# Tuning a minibinder against a glyoxalase-family protein

The surface covered by the binder was mostly β-strand and loop, with aromatic and aliphatic side chains lying among charged ones. It belonged to a glyoxalase/bleomycin resistance protein/dioxygenase from Pseudomonadota. All structures and outcomes here came from computer prediction, and none was confirmed by experiment.

Target sequence: MIKGAIPTISEDTTMFSHVMLGANDLEASKKFYDAILGVLGYEPGVFDEYGRVFYYTPKGILALTKPINGEEATHGNGTTLGLAARTPDIVDEWHKVGSENGGVPCEDPPGIRGNGERQLYLAYLRDPSGNKLCATHIVRK

Starting minibinder, 79 residues: KKVKFIFQGEKVIAYVSEFEAKSDNEYELRFTYNGKKITAYKKDDTIRVEGKNLSEEDKRIAKIIALHVIFRYILGLFQ

The two are predicted to dock like this:
């Protein structure tokens, strides 16, 4: 047996080191993301020396910035960022809190999607700059 | 090295004295924040901090400081 000949993908390696989203109003966006990420158990964001907003976690970063080219941020039609939620109640609270803090409900209201043995409990919001988010709980029986 | 950011409306300043990337998934650093000497360890998805007389708020902020330093190192935002 040749040890080390098989590529090893560590289960501790996450897919994303960071996600950077465009924001047209960083204060409004920070208010929104502090609220919805707080529901998911994350710390409030920090402003760096350039005015960007960073949400640090041990697993990676979500960040907000005005586009470097100086033009208005766009949300990328067809793009959705999925956020894991521990329970359906957290998905509901995420949606409520986000809507109350500058988010815009979109798609169907919070609820079950799928059938049979694998179901998802989902909710959708657009952030203040139009970026689409989904809070996702995987229902197991 | 001086680290500065704003957290919850307050300026956070820390002075990093030692930083070691032990591997792609393991980091250790020492810094001073509010006159307190703090050591932070990150391995995979876990982070912990040590120091004398750290309040729970000190620990929260120390973890954020450590993650800020580590991820700026990883991502090359150190310019």
């Amino acid at each position: 047996m040749i040890k080390g000949a098989i590529p090893t993908i560590s289960e501790d390696t996450t897919m994303f080191s960071h996600v950077m989203l465009g924001a047209n109003d960083l204060e409004a966006s920070k208010k929104f993301y502090d609220a919805i990420l707080g529901v998911l158990g994350y710390e409030p964001g920090v402003f760096d020396e350039y005015g960007r907003v960073f949400y640090y976690t041990p697993k990676g970063i979500l960040a907000l910035t005005k586009p470097i080219n100086g033009e208005e941020a766009t949300h990328g039609n067809g793009t959705t960022l999925g956020l894991a939620a521990r329970t359906p109640d957290i998905v509901d609270e995420w949606h409520k809190v986000g809507s109350e803090n500058g988010g815009v409900p979109c798609e169907d209201p919070p609820g079950i999607r799928g059938n049979g043995e694998r179901q998802l409990y989902l909710a959708y919001l657009r952030d203040p700059s139009g970026n689409k988010l989904c809070a996702t709980h995987i229902v197991r029986k | 090295k001086k680290v500065k950011f704003i957290f919850q409306g307050e300026k956070v300043i820390a002075y990093v004295s030692e930083f070691e990337a032990k591997s792609d998934n393991e980091y250790e650093l020492r810094f001073t924040y509010n006159g307190k000497k703090i050591t932070a360890y990150k391995k995979d998805d876990t982070i912990r901090v040590e120091g004398k007389n750290l309040s729970e708020e000190d620990k929260r902020i120390a973890k954020i400081i450590a993650l800020h330093v580590i991820f700026r190192y990883i991502l090359g935002l150190f310019q």

The binder's first strand lay along target residues Pro44 to Phe47, its helix crossed target Tyr56, and its Lys42 and a nearby loop faced target Pro58, Lys59 and Asp12. Each step edited the incumbent, meaning the best design so far.

## The helix and the first strand

Step 1 changed Phe71 to His and Leu75 to Val, both in the binder's helix, and the variant was predicted to bind less tightly than the incumbent. His71 kept the phenylalanine's contacts with target Tyr56, Gly60 and Ile61, but put a more polar ring on that largely nonpolar patch. The shorter Val75 no longer reached target His18. Either could have been costly.

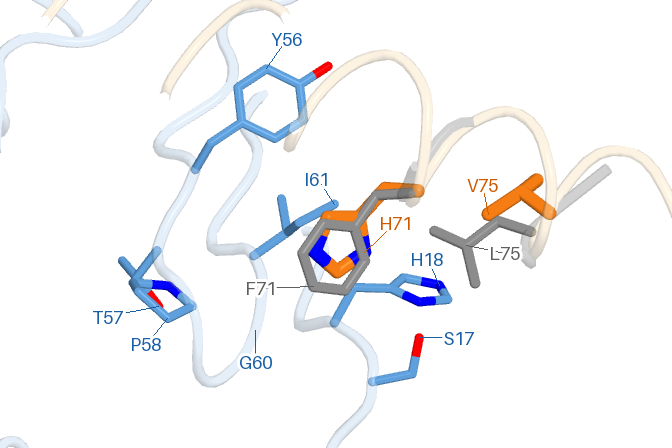
Phe71 to His and Leu75 to Val near target His18, Tyr56 and Ile61, with old side chains gray, new ones orange and target residues blue. Dashes in these pictures mark polar contacts in a single prediction; only those that persist from model to model count as bonds in the text.

In step 2, with Phe5 to Tyr in the first strand and Leu75 to Arg, predicted affinity fell sharply. The binder adopted a different pose. Phe5 had rested against target Val46, whereas Tyr5 only grazed Thr57 and Pro58, and Arg75 left target His18 for a salt bridge with Glu43. Adding polarity at these nonpolar contacts may have undermined the original arrangement.

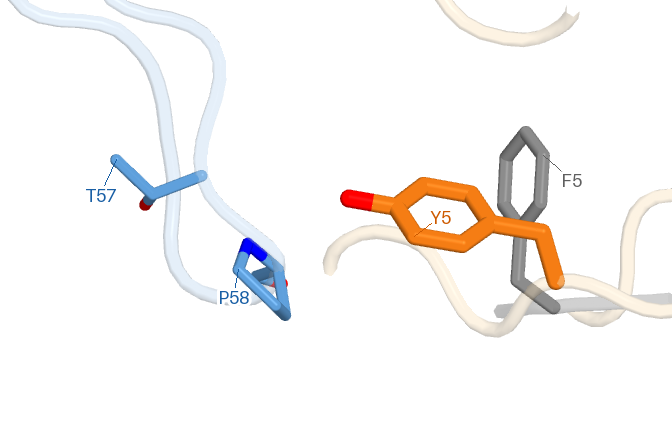
Phe5 to Tyr near target Thr57 and Pro58, with the old binder laid onto the new pose.

## Around target Pro58 and Tyr56

Step 3 changed loop residue Asp44 to Ala and fifth-strand Ile47 to Ala, and one would expect this variant to bind about as tightly as the incumbent. Ala44 still touched target Asp12, without the clash of like charges. Ala47 sat against target Pro58, which the isoleucine had only brushed. Neither original side chain seemed essential, although opposing effects could have cancelled.

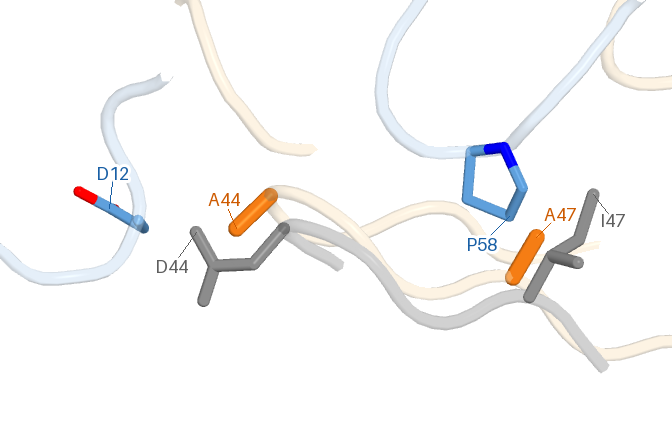
Asp44 to Ala and Ile47 to Ala beside target Asp12 and Pro58.

Step 4, Ile47 to Leu with His68 to Val in the helix, brought a large drop in computed affinity. Leu47 lost an already marginal contact with target Pro58. Val68 still touched target Tyr56 but could not reproduce the histidine's hydrogen bond to it, which seemed the likelier cause of the drop.

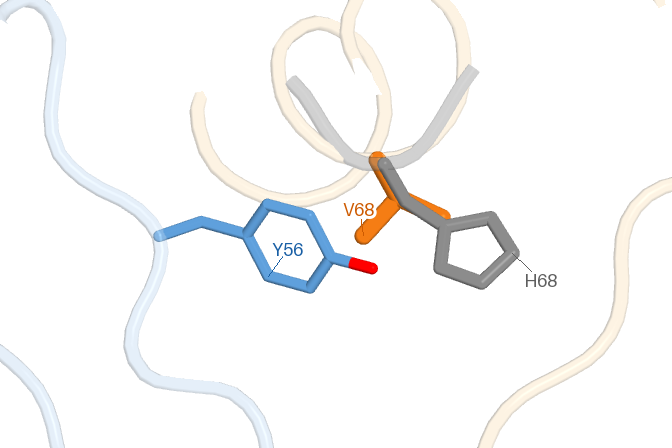
His68 to Val beside target Tyr56.

## The strand pairing and the charged rim

Step 5 combined Ile6 to Thr, Gln8 to Met and Leu77 to Glu, and this variant was predicted to bind more tightly. Thr6 preserved the first strand's backbone hydrogen bond with target Phe47, and Met8, in the following loop, stayed against target Pro44. Beyond the helix, Leu77 had only skimmed target Phe54, whereas Glu77 formed a salt bridge with Arg52.

Binder Phe71 also shifted, leaving target Gly60 and meeting His18, from which binder Leu75 withdrew. The new charge pair was a plausible source of the gain, though no edit was isolated. All three were carried forward in the new incumbent.

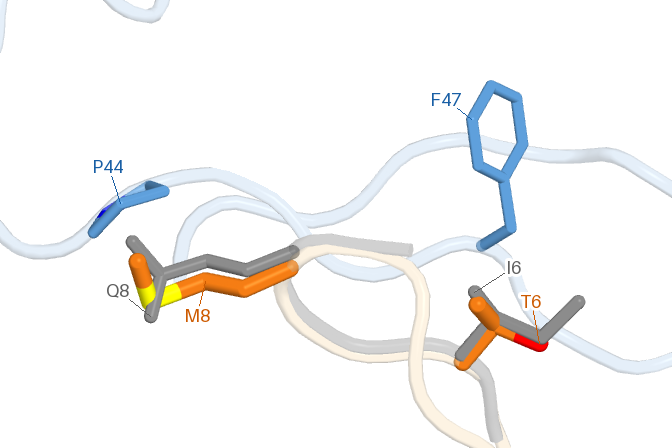
Ile6 to Thr and Gln8 to Met alongside target Pro44 and Phe47.

In step 6, with Asp44 to Asn and Leu75 to Met, modelled affinity stayed about where it was. Asn44 replaced the repulsion from target Asp12 with a hydrogen bond, while Met75, like the leucine, hardly reached target His18. Meanwhile binder Arg72 lost both its salt bridge to target Asp48 and its unfavorable proximity to Arg52. The incumbent was retained.

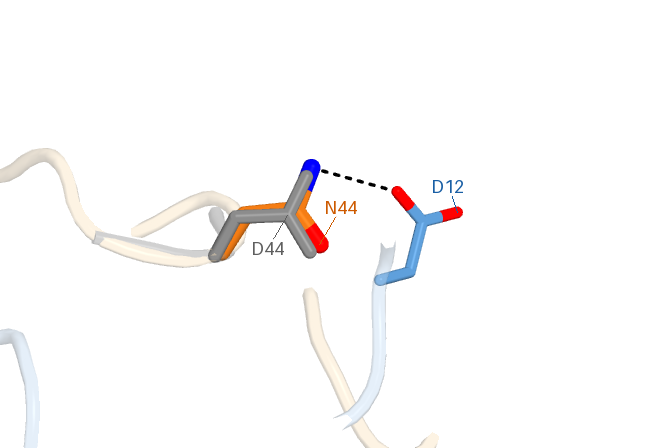
Asp44 to Asn beside target Asp12.

## The patch beneath binder Phe71

Step 7 changed Phe5 to Leu, Phe71 to Ile and Glu77 to Ile, and one would expect far weaker binding from the result. The edits removed the ring against target Val46, the ring against His18, Phe54, Tyr56 and Ile61, and the charge paired with Arg52. The complex could not be modelled with confidence, so the new side chains' contacts were unknown.

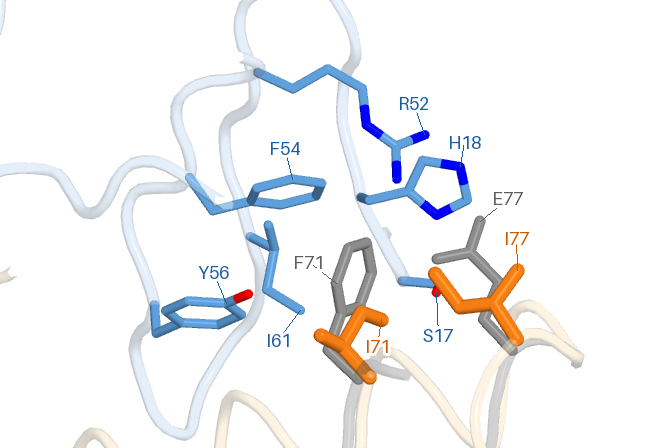
Phe71 to Ile and Glu77 to Ile near target His18, Arg52, Phe54, Tyr56 and Ile61.

Step 8, Ile47 to Phe with Phe71 to Leu, came back with much lower predicted affinity. Phe47 still met target Pro58, and Leu71 touched the same target residues as the phenylalanine had, so the contacts alone did not explain the loss. Perhaps leucine fitted the aromatic patch less well than a flat ring, or the bulkier Phe47 strained its surroundings.

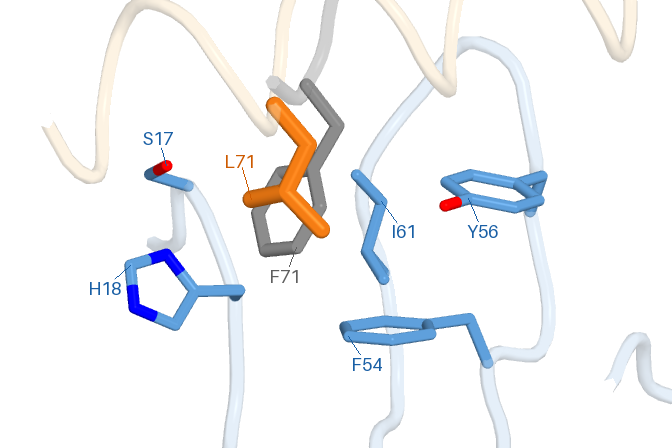
Phe71 to Leu among target His18, Phe54, Tyr56 and Ile61.

## The binder loop and its neighbors

Step 9 changed Asp44 to Asn, Asp45 to Phe and Arg72 to Lys, giving a variant predicted to bind about as tightly as the incumbent. Asn44 removed the like charge beside target Asp12, and Phe45 extended the loop's contact from target Lys59 to Thr13 and Thr14. On the helix, Lys72 kept the salt bridge to target Asp48 but lost the one to Glu49. None of these edits was adopted at this step.

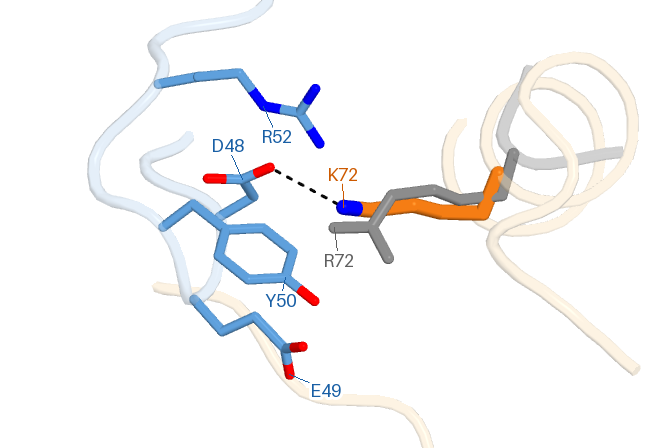
Arg72 to Lys near target Asp48, Glu49 and Arg52.

In step 10, with Lys42 to Tyr, Asp45 to Tyr and Phe71 to Ala, computed affinity fell steeply. Tyr42, in the fourth strand, kept the hydrogen bond to the backbone of target Pro58, and Tyr45 added hydrogen bonds to the target backbone from Asp12 to Thr14. Ala71, however, lost target His18 and Phe54. Although binder Leu75 now touched them, losing the ring probably outweighed the loop's new contacts.

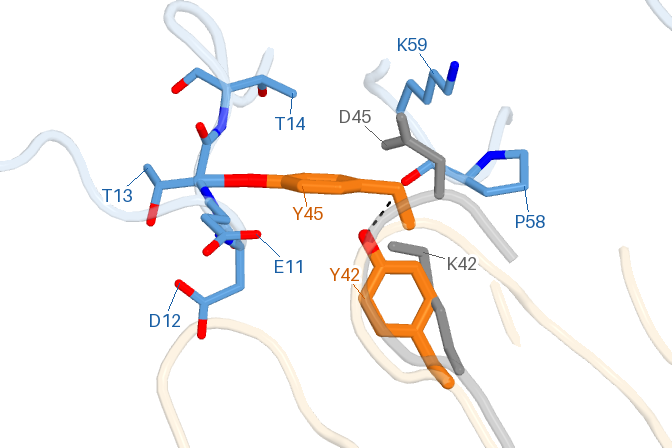
Asp45 to Tyr and Lys42 to Tyr near target Asp12, Thr13, Thr14, Pro58 and Lys59.

Step 11 changed Lys42 to Leu and Ile47 to Val, and one would expect weaker binding than the incumbent's. Leu42 stayed against target Pro58 but had no side-chain donor for the backbone hydrogen bond, and the smaller Val47 scarcely reached that proline. A new salt bridge from binder Asp45 to target Lys59 apparently did not compensate.

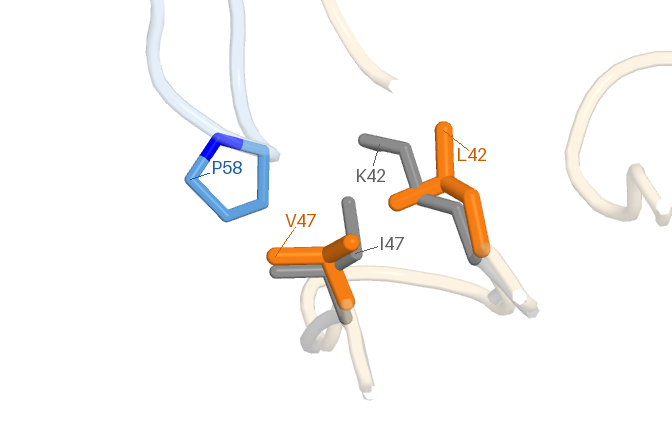
Lys42 to Leu and Ile47 to Val beside target Pro58.

Step 12, Lys1 to Arg with Arg72 to Lys, registered a rise in predicted affinity. Neither residue at position 1, the start of the first strand, made steady contact with the target. Lys72 again paired with target Asp48, gave up Glu49 and remained near Arg52, while binder Glu77 came close to the like-charged Asp48. These contacts did not explain the gain, and Lys72 had brought no net benefit in step 9's combination. Both edits entered the new incumbent.

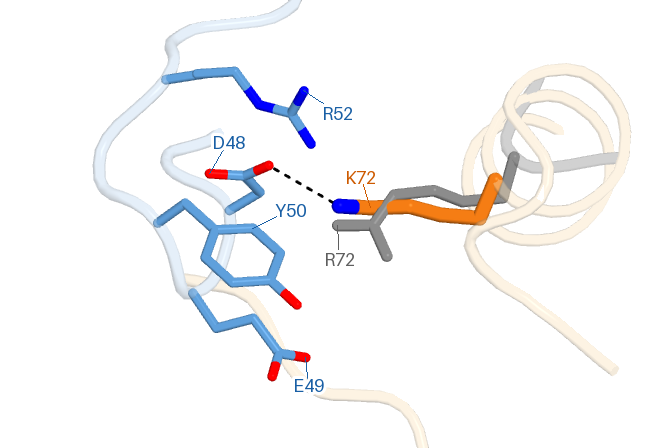
Arg72 to Lys with target Asp48, Glu49, Tyr50 and Arg52.

Step 13 changed Asp45 to Phe and Glu56 to Asp, and the variant was predicted to bind less tightly. Phe45 spread across target Asp12, Thr13 and Thr14 as well as Lys59, but removed a negative charge near that lysine. Binder position 56 stayed clear of the target, although aspartate generally suits a helix less well than glutamate. Either effect might have offset the broader contact.

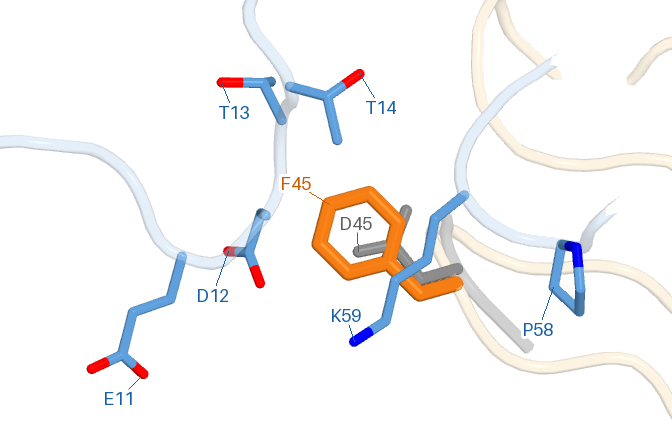
Asp45 to Phe near target Asp12, Thr13, Thr14 and Lys59.

## The helix face from target Glu43 to Tyr56

In step 14, with Ile47 to Val and Arg60 to Tyr, modelled affinity dropped heavily. No reliable placement of the binder emerged. Ile47 had touched target Pro58, and Arg60 had lain along target Glu43 in a salt bridge that tyrosine could not make. Val47 had accompanied a milder loss in step 11, which cast suspicion on the missing arginine.

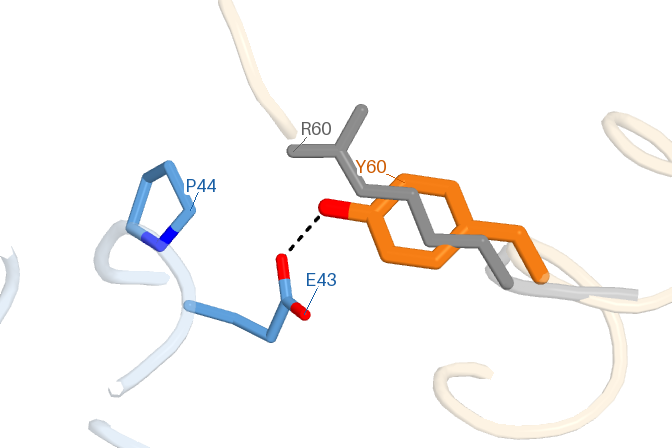
Arg60 to Tyr near target Glu43 and Pro44.

Step 15 changed Phe5 to His, Leu67 to Ala and His68 to Met, and one would expect this variant to bind much more weakly. Its position on the target was uncertain. The edits put a polar ring where target Val46 had met a nonpolar one, shortened the side chain covering Tyr56 and Thr57, and removed the hydrogen-bond partner of Tyr56. Their separate costs could not be told apart.

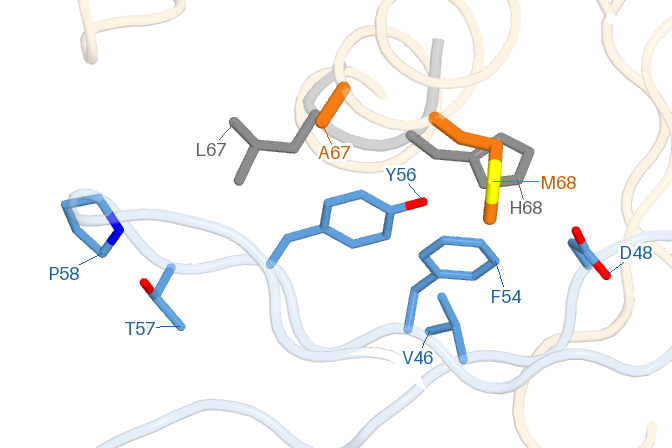
Leu67 to Ala and His68 to Met near target Tyr56, Thr57 and Pro58.

Step 16, Leu67 to Ile with His68 to Phe, showed a large decline in computed affinity. Ile67 kept target Tyr56 and Thr57 and added Pro58. Phe68 touched Tyr56 without hydrogen bonding, and binder Lys72 lost its salt bridge to target Asp48. Together with step 4, this suggested that position 68 needed the histidine's polar group, since neither a small nor an aromatic hydrophobe had sufficed.

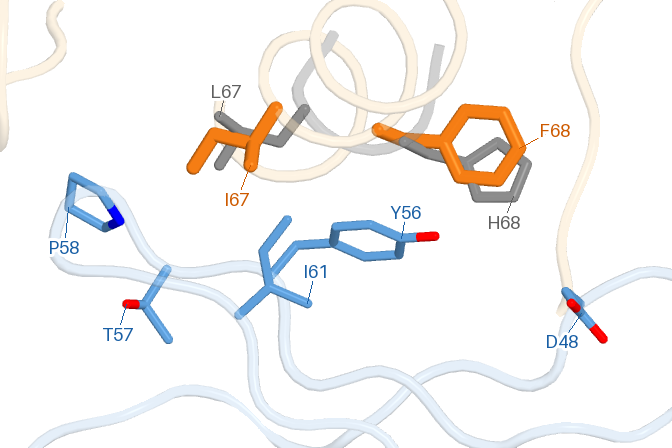
Leu67 to Ile and His68 to Phe near target Asp48, Tyr56, Thr57 and Pro58.

Step 17 changed Phe5 to Trp, Asp45 to Asn and Ile64 to Val, giving a variant predicted to bind far less tightly. The original residues had touched target Val46, Lys59 and Glu43, respectively, but the new complex was too uncertain to interpret. Tryptophan may have been too large for its site, or the shorter Val64 may have loosened the helix's fit.

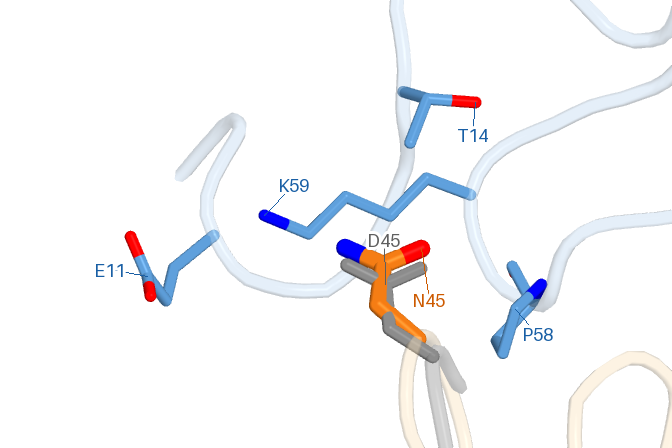
Asp45 to Asn near target Thr14, Pro58 and Lys59.

## The whole interface

The best design overall came from step 12, with a confidently modelled interface and tighter predicted binding than the start. It carried Lys1 to Arg, Ile6 to Thr, Gln8 to Met, Arg72 to Lys and Leu77 to Glu.

Its sequence: RKVKFTFMGEKVIAYVSEFEAKSDNEYELRFTYNGKKITAYKKDDTIRVEGKNLSEEDKRIAKIIALHVIFKYILGEFQ

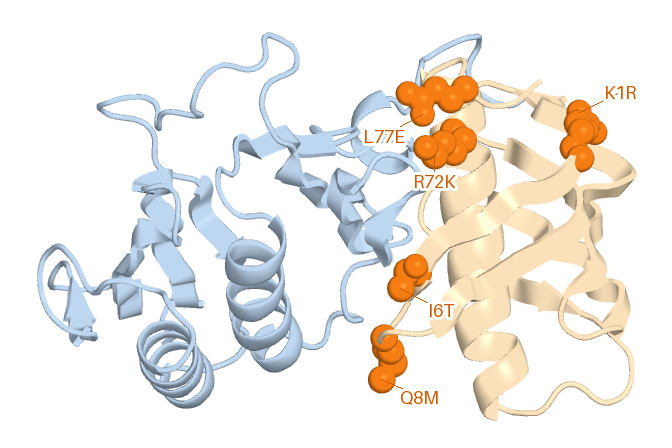
The final complex, with the target pale blue, the binder pale orange and side chains differing from the start as orange spheres.

The predictions favored a helix presenting Phe71 to the target's His18, Phe54, Tyr56 and Ile61, with Leu67 against Tyr56 and His68 hydrogen bonding to it. They also favored a first strand paired with target Phe47 through the backbone of position 6, with Phe5 against target Val46. Every variant replacing Phe5, His68 or Phe71 fared worse, though always with other edits present.

Around this core, the preferred design offered complementary polar groups: Arg60 for target Glu43, Lys72 for Asp48, Glu77 for Arg52, and a donor at position 42 for the Pro58 backbone. Binder position 44 appeared tolerant, and aromatic residues at 45 added contacts without evident benefit. Above all, the predictions argued against giving up the core phenylalanines or replacing the hydrogen-bonding and charged anchors with purely nonpolar side chains.